User: The target is ABC-three component system middle component 6 from Brevibacillus, possibly just one domain of it.

Target sequence: MKLTPNKHFNVQKSLLVKTTFLINILVSEPYVKFDELYRRYIAKDSGNDFKSFILALDLLFVLGKIRYFKDNDTIGLIINETK

Starting minibinder: SNETVTVEVEDGIIRVFVDGQELEVDLPPDAKEVYVLVRDKNGNMLKLRIPVPKENGTITLDVELDPDDDTIIVVLVYEYDDGFSMVIQEFPLQ

A model of the two together, with the target as the first chain:
Amino acid sequence: MKLTPNKHFNVQKSLLVKTTFLINILVSEPYVKFDELYRRYIAKDSGNDFKSFILALDLLFVLGKIRYFKDNDTIGLIINETK
Amino acid sequence: SNETVTVEVEDGIIRVFVDGQELEVDLPPDAKEVYVLVRDKNGNMLKLRIPVPKENGTITLDVELDPDDDTIIVVLVYEYDDGFSMVIQEFPLQ
């Protein structure tokens, strides 16, 4: 069965800024609960929502910057030196 | 329970198959890299950061779902020299 329209969009620079905000939290706190990271994300800017949070995480995963720990629902920074 | 995500590339078209459902999108010729990731509706990563080859071929991803998962979300990320674009598709299961 074929699905009809999905979301297809260019990633805005504002979303990249949001990924930087999340990185800064994770540098300070190596392991953060998913819900807590989200609460701090929406507290930062009233325009922040769950959708943009997930998109920011999608980018961080694709860039190899974060890891998800399913057992305790936490996110951590992948510490490696990109060469 | 397990679910299979199939990603097929044929002549500049990406087709994604999940649970008898199909997404079809263009593979932009100017994309440097294409990635697929698979998550549930809660943001849990099921398959992380898989490169999608630009040449014709098929990739099959087996994903483990929690018993109460009723949805797979497939995200295609296109990387360009100066930015990214994304395709996001929700696949209801059952």

All structures and outcomes here are predicted by computation, and none has been measured.

The first candidate changes the binder by N44D, M45F, R49P and S85T. How does it do?

Advisor: The calculation favors it, so it becomes the parent, the design on which further changes are made. In a binder loop, M45 touches only target F61, whereas F45 also lies against L57 and D58. P49 gives up the arginine's hydrogen bond to the backbone of target V62 but rests on both F61 and V62. On a binder strand, T85 adds a hydrogen bond to target N10. Meanwhile, D44 loses the asparagine's hold on target Y68, and binder D66 loses its salt bridge to K70. Better coverage of the target helix may outweigh those losses, but no single change can take the credit.

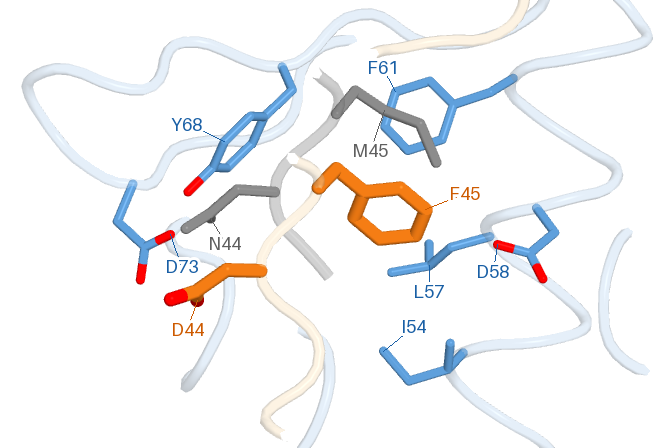
M45F and N44D near target L57, D58, F61 and Y68, with old side chains gray, new ones orange and target residues blue. Each close-up shows one of several predicted models, with close polar atoms joined by dashes; a bond that most other predictions lack is treated as absent in the text.

User: What about M86L?

Advisor: It is strongly disfavored, and no reliable complex is predicted. Binder M86 pairs its backbone with target F9 and fits its side chain among F9, V11, L55, D58 and L59. Leucine is also hydrophobic, but it is shorter and branched, so this pocket probably needs methionine's reach and flexibility.

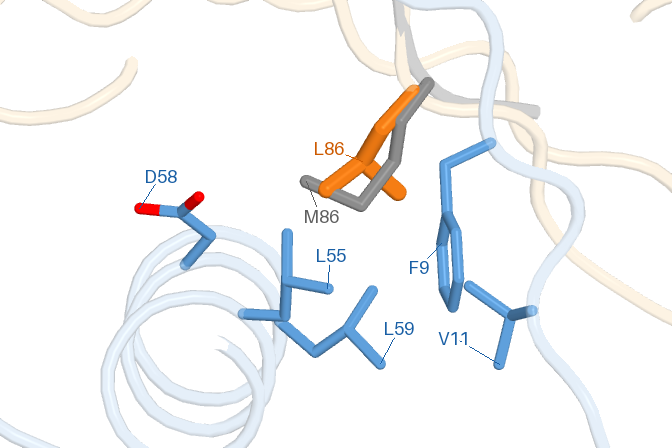
M86L with target F9, V11, L55, D58 and L59.

User: And Y35D in the binder?

Advisor: The calculation strongly disfavors this too, again without settling on a binding arrangement. Y35 sits on a binder strand and leans against target V62. Aspartate would replace a broad ring with a small charged group beside a nonpolar residue, and might also weaken the binder's own sheet.

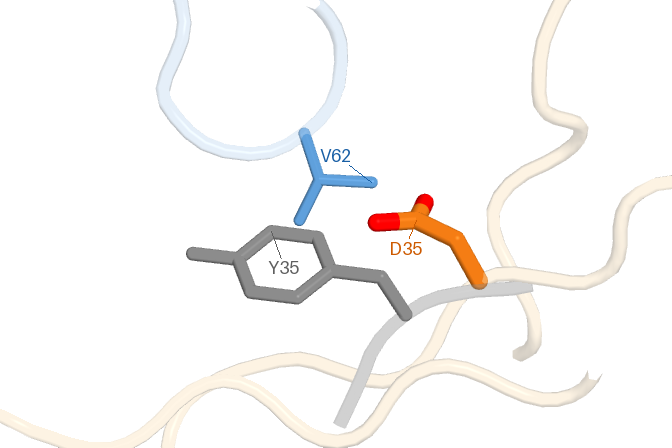
Y35D beside target V62.

User: How does T85D fare?

Advisor: It is favored and becomes the parent. T85 hydrogen-bonds to target N10. D85 keeps that bond, adds one to H8, and lies along the target strand from H8 to N10. Next door, binder F84 gains a backbone hydrogen bond to N10, although V87 and I88 lose contacts with target P5 and N6. A carboxylate plausibly suits the hydrogen-bond donors on this face of the strand.

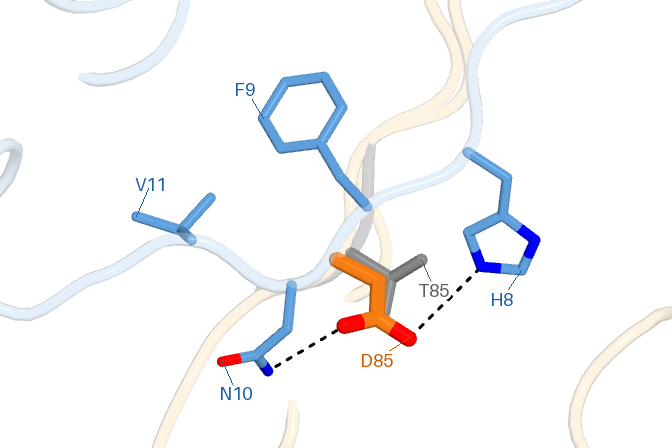
T85D against target H8, F9, N10 and V11.

User: What happens with D44R?

Advisor: The calculation favors it, and arginine is carried forward. D44 has no lasting contact with the target. R44 reaches from the binder loop across target F34 and Y68 and forms salt bridges with target D35 and D73. Binder F45 now meets Y68 as well. The likely explanation is that a long, positive side chain complements an aromatic and acidic patch that aspartate cannot use.

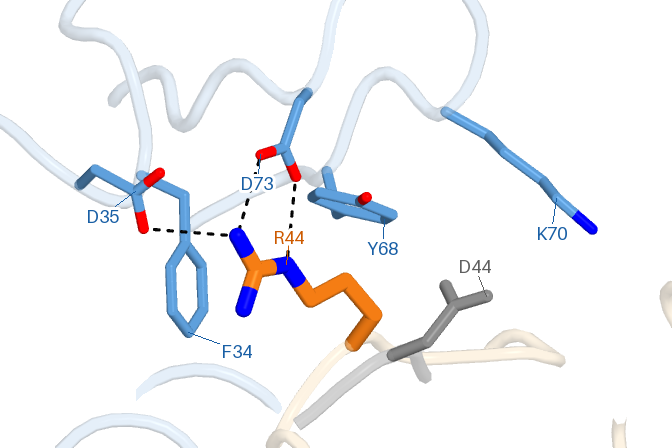
D44R with target F34, D35, Y68, K70 and D73.

User: And R44K?

Advisor: Lysine is disfavored, so R44 stays. K44 still lies on target F34 and Y68 and pairs with D73, but the salt bridge to target D35 disappears. Farther away, binder Q89 loses a hydrogen bond to the backbone of N6. Positive charge alone seems insufficient, perhaps because arginine's broad guanidinium group spans the acids better.

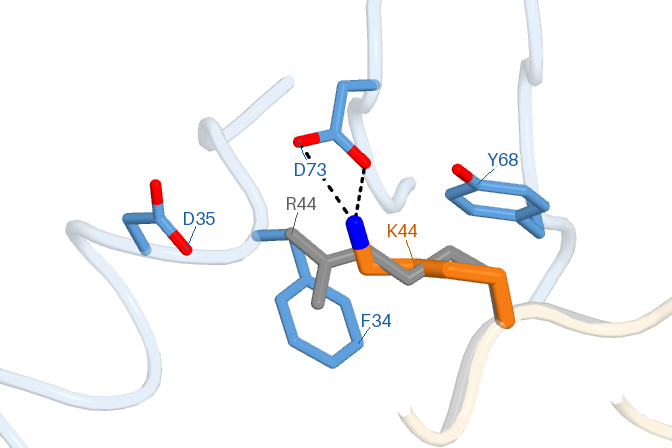
R44K with target F34, D35, Y68 and D73.

User: How about R44N, F45Q, E64D and D85S together?

Advisor: This candidate is strongly disfavored. N44 loses the salt bridges and only grazes target Y68. Q45 keeps F61 but lets go of L57, D58 and Y68. S85 touches target N10 without the aspartate's hydrogen bond, and D64 loses what was only a faint contact with K70. Several interactions weaken at once, so the blame cannot be divided.

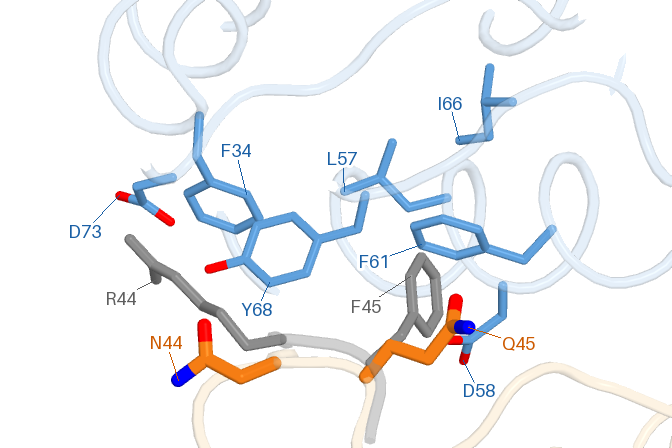
F45Q and R44N near target F34, L57, D58, F61, Y68 and D73.

User: What does G43F do?

Advisor: The calculation comes out strongly against it. G43, in the binder loop, just brushes target F34 and I54, while F43 presses against both and reaches L57. However, binder R44 loses F34 and its salt bridge to target D35, and R39 loses I54. The ring appears to displace more useful neighbors, and the loop may also need glycine's backbone freedom.

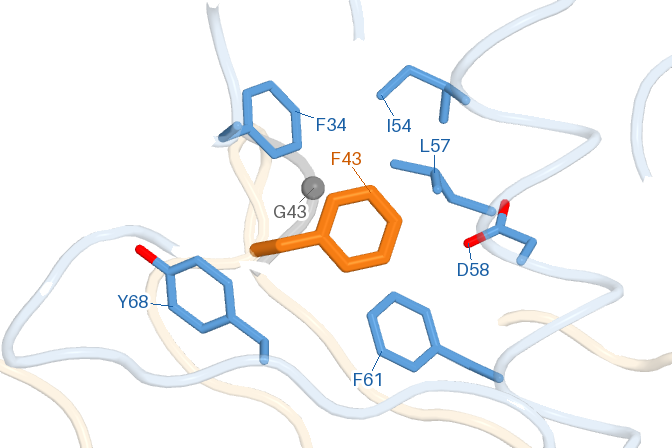
G43F near target F34, I54 and L57, with the old binder laid onto the new pose.

User: Next come Y35L, L37I, R44Y and V87A. What is the result?

Advisor: The combination is strongly disfavored. On one binder strand, L35 retains target V62, and I37 adds V62 to the leucine's contacts with D58 and F61. Y44 abandons the salt bridges, hydrogen-bonding to target D58 and resting on F61 and Y68. A87 scarcely reaches K7 and H8, where valine sits against P5 and H8. The lost charge pairing is a reasonable suspect, but this candidate does not isolate it.

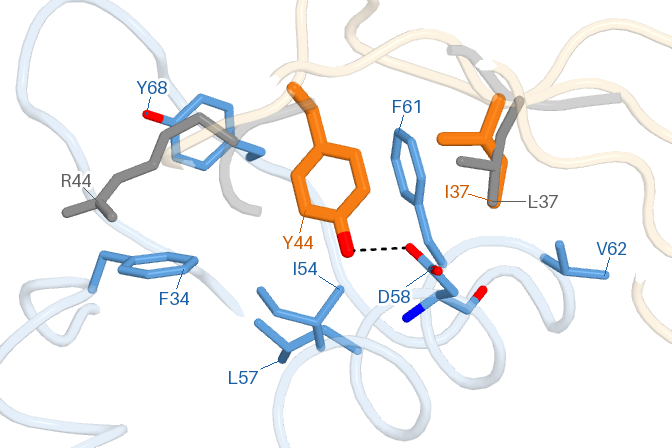
R44Y and L37I near target F34, D58, F61, V62 and Y68.

User: What about E90N?

Advisor: It is disfavored. Both residues make the same backbone hydrogen bond from the binder strand to target N6, so the contacts do not explain the difference.

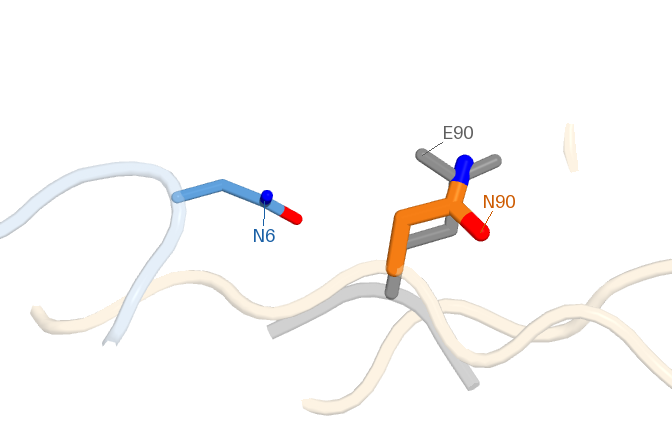
E90N beside target N6.

User: And I88M?

Advisor: The calculation strongly disfavors it. I88 pairs its backbone with target N6 and K7 and sets its side chain on F9. M88 keeps the K7 pairing but loses N6 and F9, lying against K7 and L55 instead. Binder F84 also loses L16, and M86 loses D58. Isoleucine's beta-branched shape probably helps hold this strand in place.

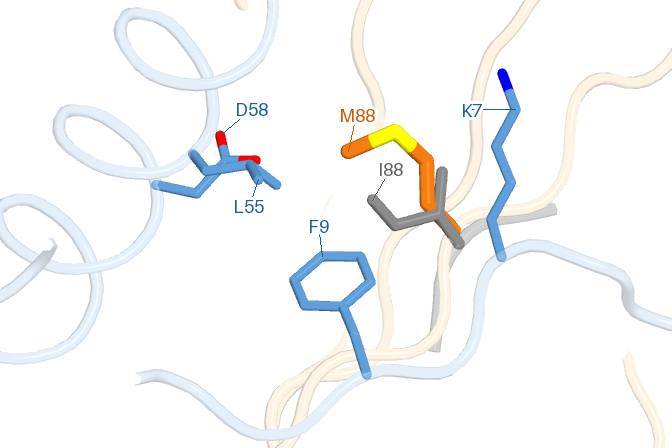
I88M with target K7, F9, L55 and D58.

User: How does K47T do?

Advisor: It is favored and joins the parent. At this binder loop position, lysine and threonine both make only glancing contact with target F61, so the interface offers no clear explanation. An effect on the loop's own shape is possible.

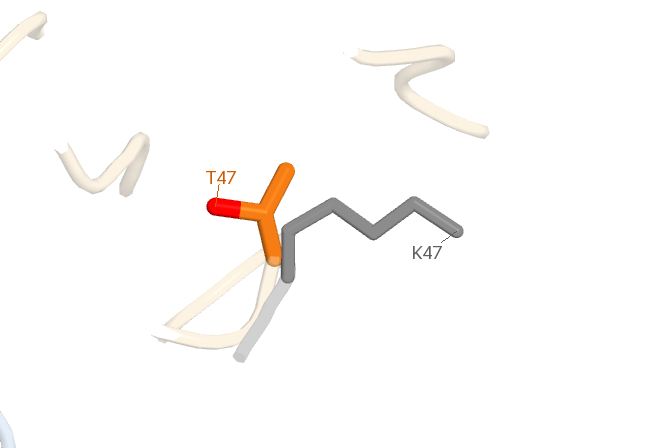
K47T, with no target residue close enough to be drawn.

User: What about V87I?

Advisor: The calculation is essentially indifferent, and V87 stays. Valine touches target N6 and H8, while isoleucine touches P5 and H8, and binder L37 loses contact with D58. Either beta-branched residue seems to suit this strand position.

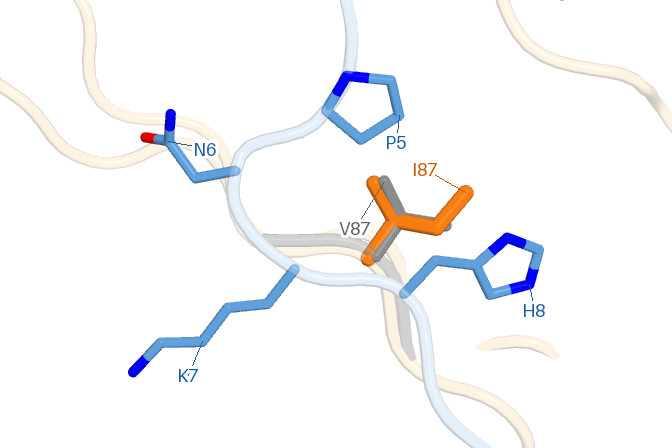
V87I along target P5, N6, K7 and H8.

User: How do L37K, G43E, R44V and T47L do together?

Advisor: They are strongly disfavored, leaving no dependable model of the complex. The changes remove binder L37's packing against target D58 and R44's salt bridges, put an acid where G43 skims F34 and I54, and enlarge T47 near F61. Crowding and lost charge pairing could both contribute, but their effects cannot be separated.

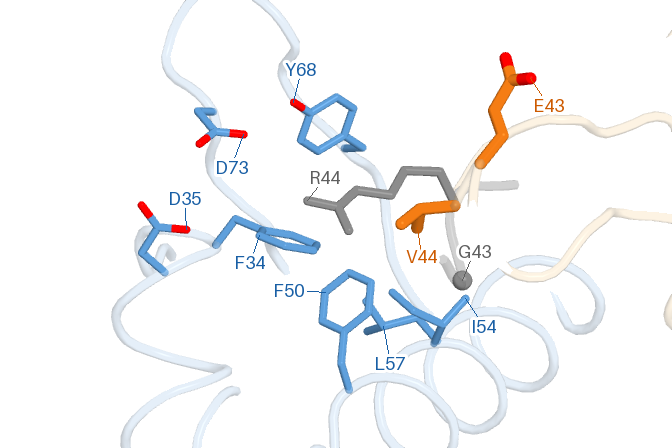
R44V and G43E near target F34, D35, I54, Y68 and D73.

User: And D66M?

Advisor: It is neither favored nor disfavored, so the parent stands. By now the binder's loop residue D66 only brushes target K70, and M66 makes no lasting contact, though binder E64 picks up a backbone hydrogen bond to K70. This position appears to contribute little.

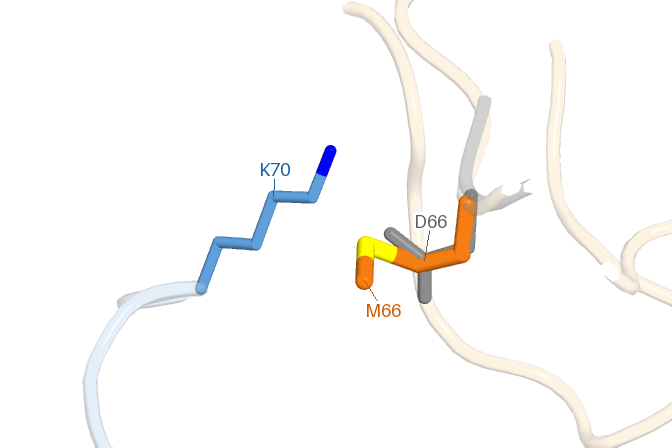
D66M near target K70.

User: What happens with L23K?

Advisor: The calculation rates it about level with the parent, which keeps L23. On its binder strand, leucine rests on target N6, whereas lysine lies against T4 and hydrogen-bonds to its backbone. Binder E24 and I88 gain contacts with N6 and K7, while F84 and D85 lose some around F9, N10 and L16. The gains and losses may simply cancel.

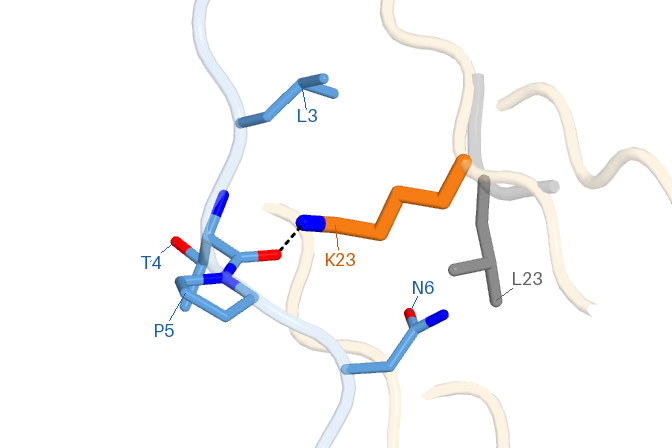
L23K beside target L3, T4, P5 and N6.

User: How about Q21M, R44V, Q89M and F91L?

Advisor: This set is strongly disfavored. The binder's strands loosen around the target's N-terminus: M21 keeps L3 but loses M1, M89 loses L3 and the hydrogen bond to T4's backbone, and L91 hardly reaches L3. In the binder loop, V44 touches target Y68 and K70 but cannot form salt bridges. Either region could account for the decline.

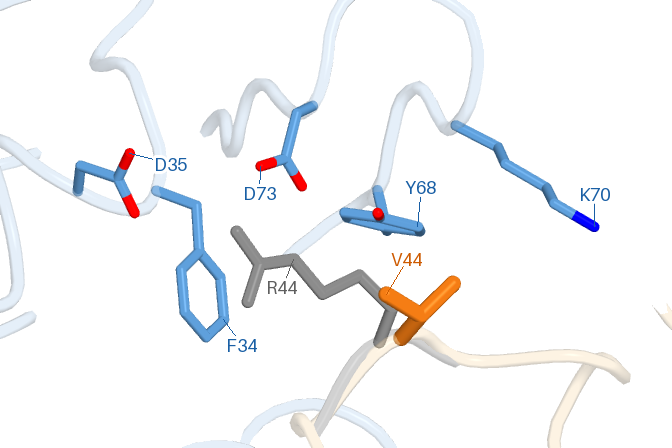
R44V with target F34, D35, Y68, K70 and D73.

User: What does R44Y do by itself?

Advisor: The calculation strongly disfavors it. Y44 lies against target F34, D35 and D73 and hydrogen-bonds to D35, but it loses the Y68 contact and arginine's salt bridges. Binder F91 also loses target L3. A neutral ring and hydroxyl apparently cannot replace a positive charge at this patch.

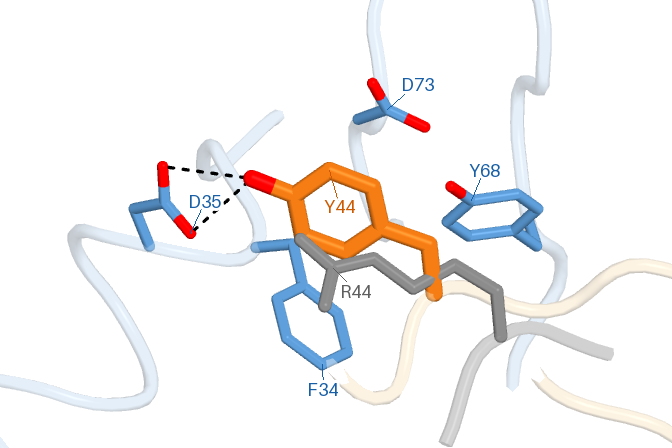
R44Y with target F34, D35, Y68 and D73.

User: Which design is best overall, and what does this target want from a binder?

Advisor: The best is the parent formed by K47T. It carries N44R, M45F, K47T, R49P and S85D relative to the start, and the calculation strongly favors it over that design, with a confidently predicted interface.

Its sequence is: SNETVTVEVEDGIIRVFVDGQELEVDLPPDAKEVYVLVRDKNGRFLTLPIPVPKENGTITLDVELDPDDDTIIVVLVYEYDDGFDMVIQEFPLQ

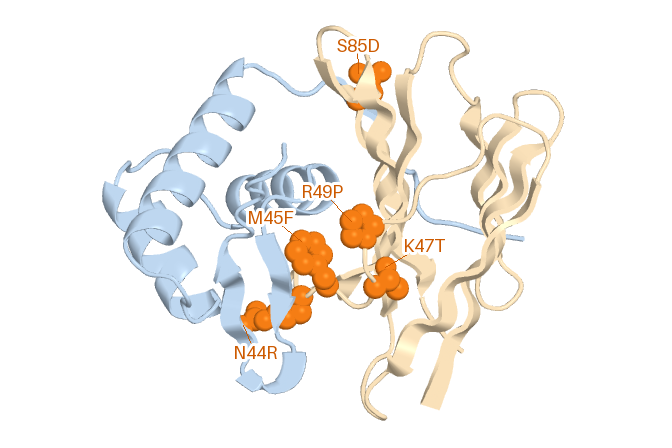
The whole final complex, with the target pale blue, the binder pale orange and side chains that differ from the start as orange spheres.

The predictions favor a binder strand that pairs with the target from K7 to V11. Along it, F84 covers target V11, L16, L59 and L63, a flexible M86 fills the neighboring pocket, and a branched I88 rests on F9. Between them, aspartate is preferred at 85, beside target N10, and valine or isoleucine serves at 87. Binder Q21, Q89 and F91 gather around target L3, though none is tested alone.

On the target helix, the favored design covers F61 and V62 with binder Y35, F45, L48, P49 and V77, while R39 pairs with target D58. The clearest preference is for arginine at 44, lying over target F34 and Y68 and bridging D35 and D73, with a small glycine beside it at 43. Threonine at 47 and glutamate at 90 are preferred for reasons the contacts do not reveal, while 23 and 66 tolerate the alternatives tried.

The predictions argue against an acid at binder position 35, a bulky ring at 43, and replacing R44, even with lysine. They also warn against treating hydrophobic residues as interchangeable at 86 and 88, where shape appears to matter greatly.